# Side-chain swaps in a minibinder for a MarR family protein

The target is a MarR family regulatory protein from Streptomyces.

Target sequence: MDVSSSEVLARLLRAARLAEELFGERLRRQPGRTITNVGDFDLLQTLRRAAPGHALTPGQLMRHLVVSSAGLSGRLNRLERDGWIVRTASPDDRRRSLVSLTVQGRQEFDRRLEDHLAVERELLSVLDAGERLVVVGALRKLLLVLEAPE

Starting binder sequence: MSKEKLIEFQKELLEKGNEIPAERKKEIAKEMIKIGEEYLKTEDGKKNPIVKEFLKSAKYILSEKKISWIALYLGVNDLLDYVLDYELRKKQ

Here is the predicted structure of the unmutated complex.
Amino acid sequence: MDVSSSEVLARLLRAARLAEELFGERLRRQPGRTITNVGDFDLLQTLRRAAPGHALTPGQLMRHLVVSSAGLSGRLNRLERDGWIVRTASPDDRRRSLVSLTVQGRQEFDRRLEDHLAVERELLSVLDAGERLVVVGALRKLLLVLEAPE
Amino acid sequence: MSKEKLIEFQKELLEKGNEIPAERKKEIAKEMIKIGEEYLKTEDGKKNPIVKEFLKSAKYILSEKKISWIALYLGVNDLLDYVLDYELRKKQ
């Protein structure tokens, strides 16, 4: 096995875990909200970009999120309980649910986006523009392989 | 270059946020739609639901009385992400 390959994977996985912990901590420190982790933020962002109505089925959500079906269900239950989303029957197929942002959910996501982006810029300030370009390009190649149908 | 233009929009939206004039927001939205429509002409764009979903969202954004800079930023990111992946697939 190539030692360079092991170094890349070890650092990728560690950086991802530590970054997620950092973003989660920063979300939890903000007053007056229930969005406390990156997974909830990512789900709300995915809905926020959907139009019209900021609504997607759970299958559509899983296409954008790295999460198990059971993990998604638990997250949706929490977010609905807390008033950020609602679930209704899909107009095209009543056996399928449609997940939508509430007005409160949209407003909360928009309020938090600027702070989230500031944390991203702070974290990535250790990388210059050339380094960021190289990292993004390499990660796109990996994601094309990892996200391809088996 | 579609990629360079989208990166420029991304930087502008992040830097200015709410300070972006309404006419500039309309201009960005129209340019995003133009780029997306060019990709819809390709075989990849016709078969990939991401481009159609993007165009539906971008046209909705343009139709709003007050265009949200956040909606534009998220749209620019989605289109840029598609464009970069398209370029990688095309090199195969």

All structures and binding effects here are model predictions, and experiments might show something different.

## Helix 5 and the loop after helix 1

The first mutant is D81S, in the binder's helix 5, where the aspartate forms a salt bridge with target R140. The predicted call: no real difference. Serine hydrogen-bonds to R140, with a backbone bond contributing, which may make up for the lost charge pair. The starting design remains the incumbent, the best design so far and the base for the next mutant.

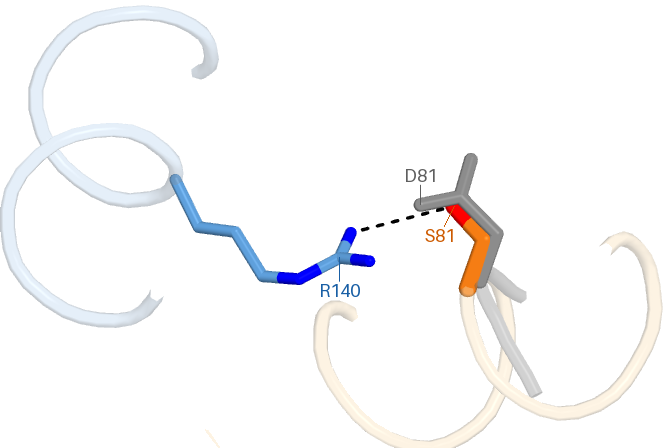
D81S beside target R140, with the old side chain in gray, the new one in orange and the target in blue. Only one of the repeated predictions is pictured each time, with dashes for its possible hydrogen bonds; the description keeps to bonds found in a majority of the models.

G17R replaces a binder loop glycine that has no lasting contact with the target. In this mutant, the binder's predicted hold is stronger. The arginine forms a salt bridge with target E114, which probably outweighs sitting near the positive charge of target R121. Elsewhere, binder L74 gains contact with target F109, and binder W69 eases away from E114. G17R is carried forward.

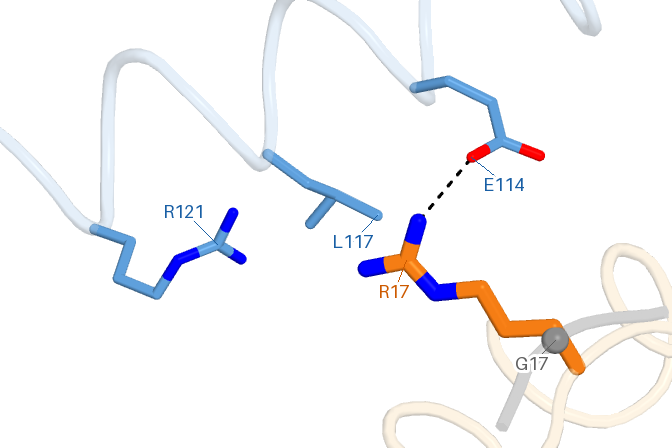
G17R with target E114, L117 and R121.

L84E puts an acid in helix 5, where the leucine rests against target R140. The swap has an essentially neutral influence on modelled binding. Glutamate leans on R140 too, but forms no salt bridge, so neighboring opposite charges need not pair. The incumbent keeps L84.

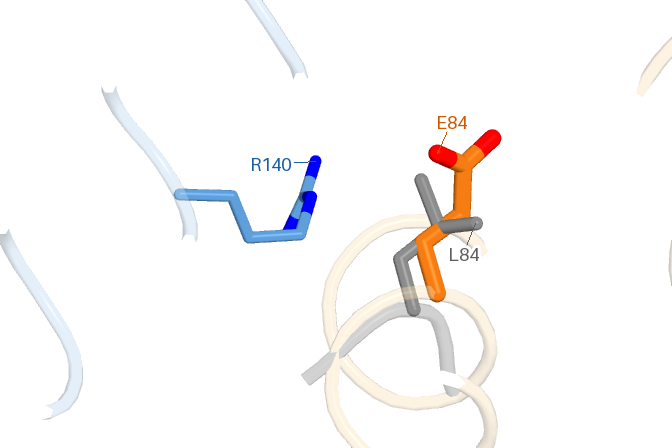
L84E next to target R140.

## Helix 4 and the margins of the interface

Y60I/W69H changes two binder aromatics: Y60 in helix 4 lies against target A51 and P52, while W69 in helix 5 only grazes target E114 and L117. Under these swaps, predicted affinity drops sharply. The mutant cannot be placed reliably on the target, so its contacts are unknown. Losing broad ring surfaces is a plausible cause, but neither swap is tested alone, and neither is kept.

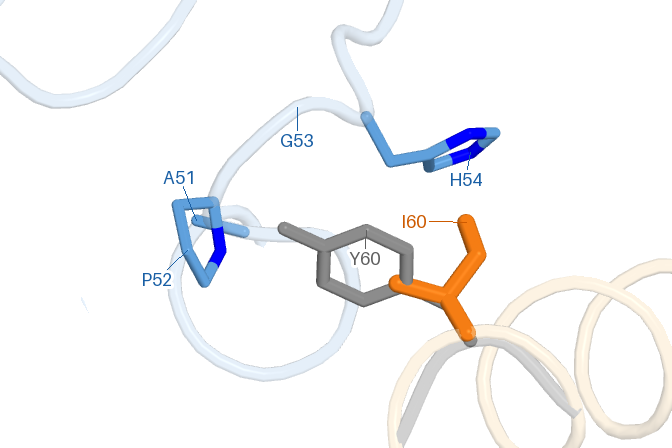
Y60I, laid onto the earlier design's pose, with target A51, P52, G53 and H54.

E64L alters the binder loop between helices 4 and 5, at a glutamate with no regular target partner. The binder bearing it is predicted to fall far short of the incumbent, and it is set aside. Leucine finds no partner either, so the contacts do not explain the loss.

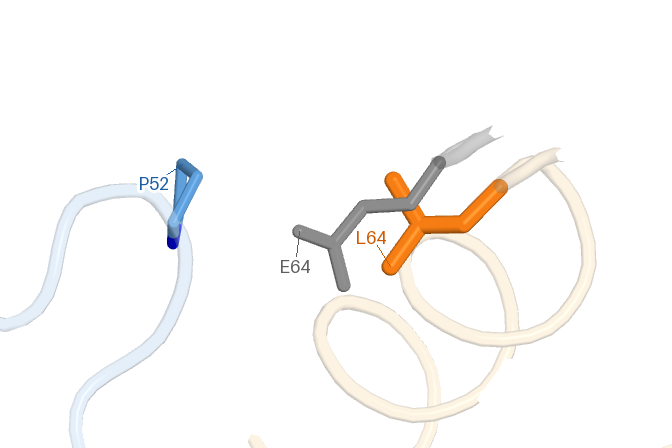
E64L with target P52.

S2D/I50K/A71S spans three parts of the binder. S2 near the N-terminus and I50 in helix 4 do not engage the target, and A71 in helix 5 just brushes target R48. Together, the swaps make predicted binding stronger.

D2 stays uninvolved, but K50 settles against target R63 and H64, and S71 hydrogen-bonds to R48. Binder W69 and D81 now nestle against target L117 and R140, respectively, while binder L74 leaves target F109. The lysine's long reach and the serine's hydroxyl could each help, though their effects cannot be separated. All three swaps enter the incumbent.

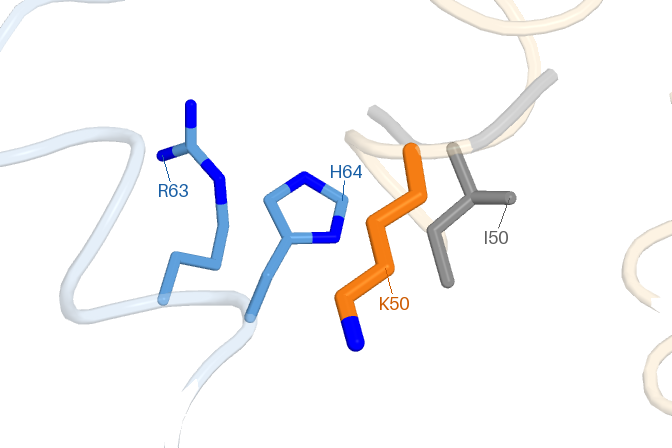
I50K alongside target R63 and H64.

I7K, in the binder's helix 1, replaces an isoleucine that makes no consistent target contact. The computed call: about the same. Lysine skims target L133, probably too lightly to matter, and binder W69 loses its contact with target L117. I7 stays.

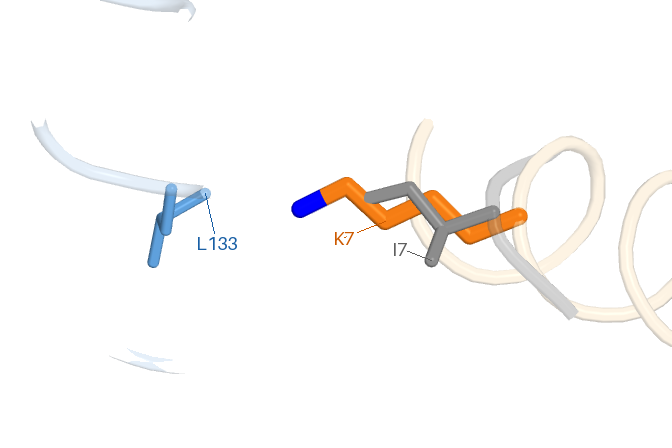
I7K near target L133.

## Where helix 5 meets the target's helices

K50S/L74W shortens the binder lysine lying against target R63 and H64, and enlarges the helix 5 leucine seated against target Q45, R48 and R49. In this mutant, the modelled hold on the target is far weaker.

S50 loses the lysine's contacts, whereas W74 keeps the leucine's partners and adds target F109 and L113. However, binder S57 loses its hydrogen bond to the backbone of target R49, binder D78 no longer presses on R49, and binder Y73 leaves target L117. The bulky ring may wedge its neighbors away, and the missing lysine may add to the cost. The incumbent stands.

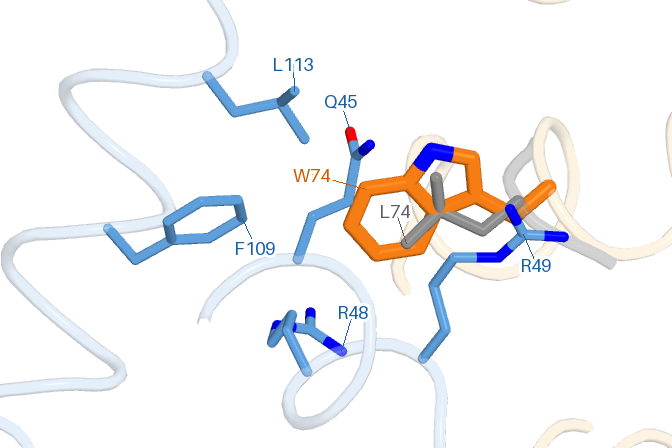
L74W among target Q45, R48, R49, F109 and L113.

W69F/I70E changes the start of helix 5, where W69 touches target L117 and I70 sits against target D110 and L113. The pair strongly disfavors predicted binding and is dropped. F69 still meets L117, and E70 keeps the isoleucine's partners, but its carboxylate lies close to the acidic target residues D110 and E114. Repulsion is a likely contributor, although the smaller ring at 69 could matter too.

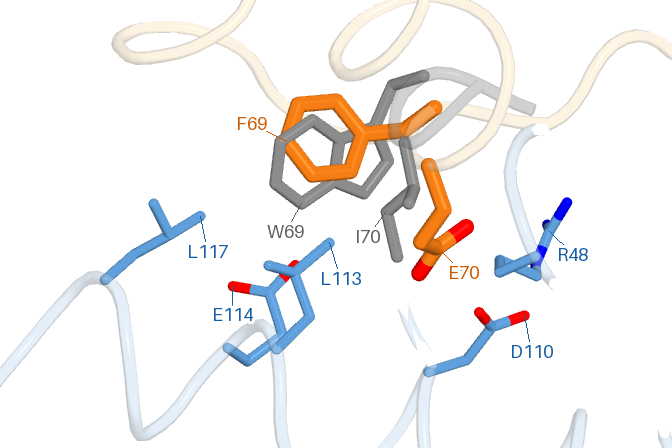
W69F/I70E with target R48, D110, L113, E114 and L117.

A58M/D81E lengthens two binder side chains. A58 in helix 4 has no stable target contact, and D81 at this stage rests on target R140 without a salt bridge. Under these swaps, computed affinity goes up.

E81 both lies along R140 and forms a salt bridge with it, suggesting that the extra methylene positions the charge better. M58 still does not engage the target, though it could act within the binder, so the credit belongs to the pair. Both swaps are carried forward, even though binder S57 loses its hydrogen bond to the backbone of target R49.

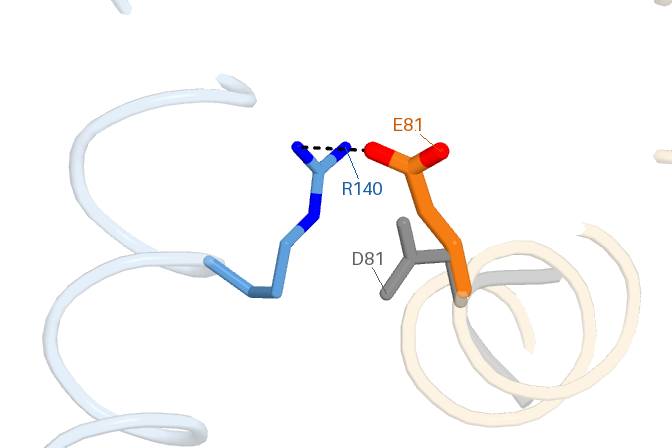
D81E beside target R140.

L14S/Y60W/D85R involves three binder helices. L14 in helix 1 contacts target L117, Y60 covers target A51 and P52, and D85 in helix 5 forms a salt bridge with target R140 while touching target L144. The binder bearing these swaps is predicted to underperform the incumbent.

S14 lets go of L117, while W60 keeps the tyrosine's partners. R85 lies against R140 and L144, but its salt bridge is with target E147. The new charge pair apparently does not repay what the combination gives up, and none of the swaps is kept.

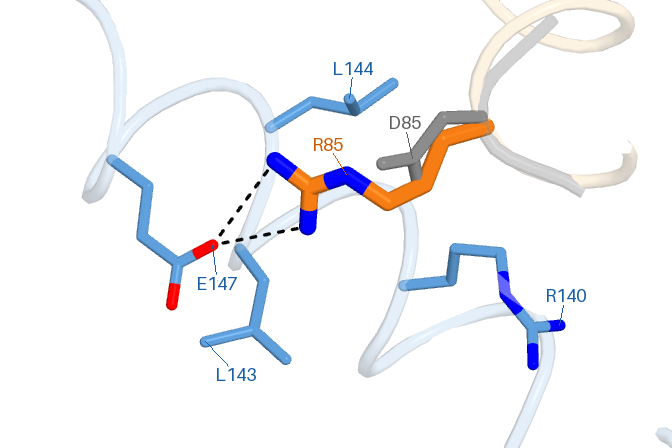
D85R with target R140, L143, L144 and E147.

## The charged patches around target R63 and E114

E53S/I70Q removes a helix 4 glutamate that forms a salt bridge with target R63 and a hydrogen bond with target H64. It also replaces the isoleucine now tucked against target R48, D110 and L113. The pair makes modelled binding much weaker.

S53 has no target partner, and binder P49 and K50 also release R63, suggesting that the glutamate helps anchor this end of the helix. Q70 retains D110 and L113 but loses R48, and its polar amide may suit the site poorly. The incumbent is unchanged.

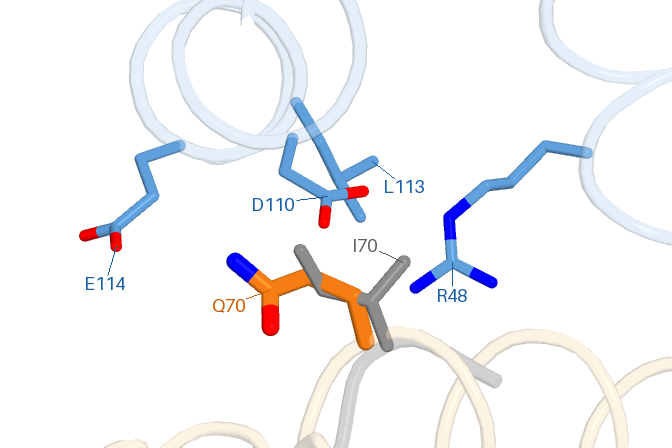
I70Q among target R48, D110, L113 and E114.

R17Y/R89W trades two binder arginines for aromatics. R17 pairs with target E114 near target R121, and R89 in helix 5 leans on target L144. The predicted call: far worse.

Y17 touches E114 and hydrogen-bonds to R121, but the salt bridge is gone, and W89 makes only glancing contact with target E147. The whole binder shifts, gaining contacts with target P52 and L143 while its P49 and K50 leave target R63. Relieving a like-charge encounter seems not to offset this disruption, and both arginines stay.

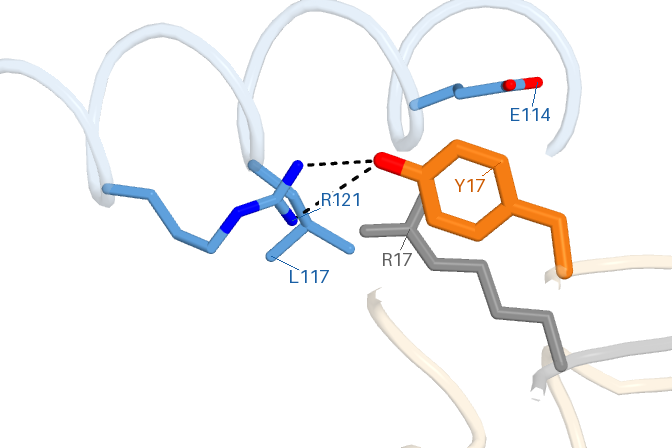
R17Y with target E114, L117 and R121.

## The packing faces of helices 4 and 5

S57W/Y60L/I70F reshapes both helices. Binder S57 fits against target A50 and A51 and hydrogen-bonds to the A51 backbone, Y60 covers target A51 and P52, and I70 meets target R48, D110 and L113. In this mutant, the expected hold is far weaker.

W57 contacts target R49 instead, L60 scarcely reaches A51, and F70 exchanges D110 for target F109. Binder P49 and K50 again part from target R63. All the new residues are hydrophobic, so the loss suggests that shape matters here as well as nonpolar character. None is kept.

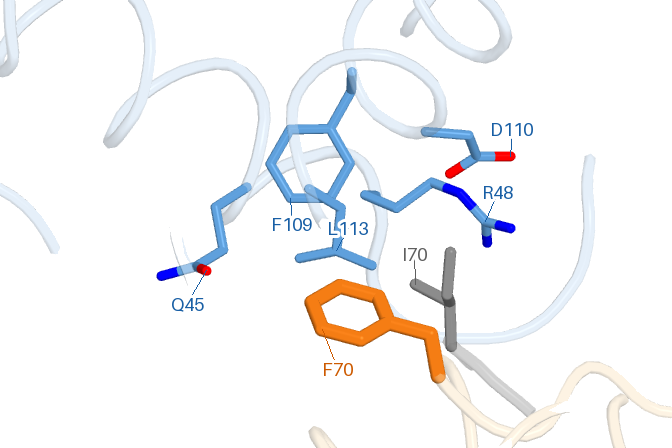
I70F among target Q45, R48, F109, D110 and L113.

Y73M replaces a helix 5 tyrosine that lies against target L117. This swap disfavors computed binding. Methionine contacts target L113 instead, and its flexible chain is probably a poor substitute for a flat ring over L117. The incumbent keeps Y73.

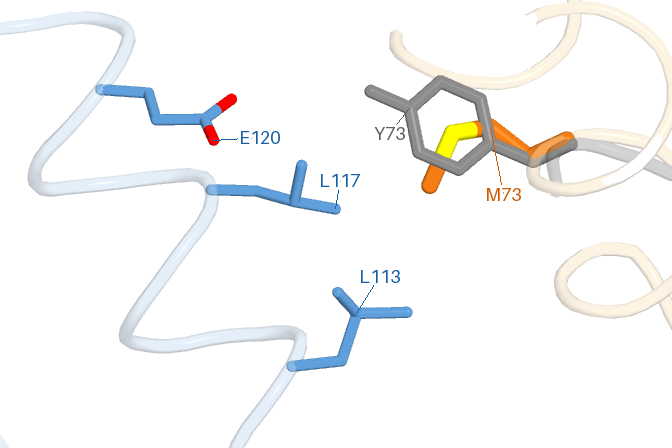
Y73M with target L113, L117 and E120.

K50I/L84F restores the original isoleucine where K50 touches target R63 and H64 and hydrogen-bonds to the R63 backbone. It also enlarges L84, now resting on target V136 and R140. Under these swaps, predicted affinity goes down. Neither new side chain keeps hold of the target, and binder P49 loses R63. Either site could account for the decline, and the mutant is set aside.

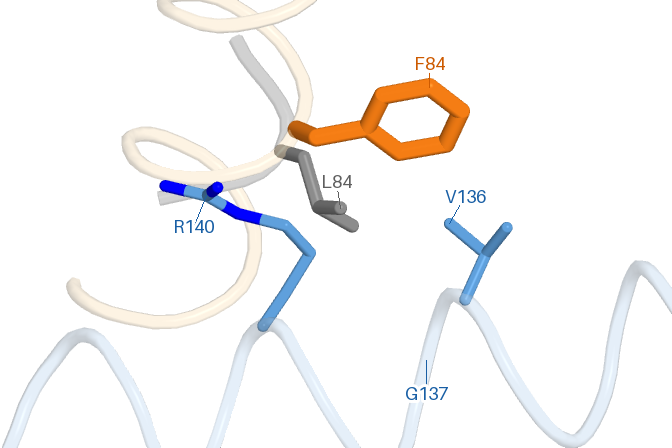
L84F with target V136, G137 and R140.

## The whole interface

The overall best design carries S2D/G17R/I50K/A58M/A71S/D81E and is predicted to bind far better than the start, with a confidently modelled interface.

Final binder sequence: MDKEKLIEFQKELLEKRNEIPAERKKEIAKEMIKIGEEYLKTEDGKKNPKVKEFLKSMKYILSEKKISWISLYLGVNDLLEYVLDYELRKKQ

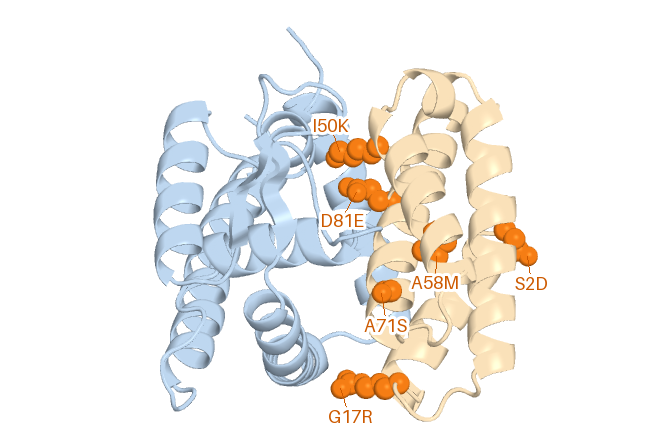
The final complex, with the target pale blue, the binder pale orange and the side chains that differ from the start as orange spheres.

The predictions favor a closely fitted nonpolar center. It uses medium-sized aliphatic side chains at binder 70 and 74, against target L113 and the Q45–R49 stretch. Aromatic rings at binder 73 and 60 cover target L117 and the A51–P52 loop, respectively, and binder L14 and W69 also meet L117. Small hydroxyl side chains at binder 57 and 71 supply hydrogen bonds to the target's A51 backbone and R48.

Around that center, the predictions favor complementary charges: binder R17 for target E114, binder E53 for target R63, and binder E81 and D85 for target R140. Binder K50 adds a long side chain along target R63 and H64. Binder D78 and L88 also contact the target, at R49 and around L144, but neither is varied. Since many swaps come in groups, the clearest single-position evidence supports arginine at 17, tyrosine at 73 and, for reasons the contacts do not reveal, glutamate over leucine at 64.

The changes to avoid, judging from combinations predicted to bind worse, are acidic, polar or aromatic replacements at binder 70, tryptophan at 57 or 74, aliphatic replacements for the ring at 60, and loss of the charged side chains at 17, 50, 53 or 89 or of the acid at 85.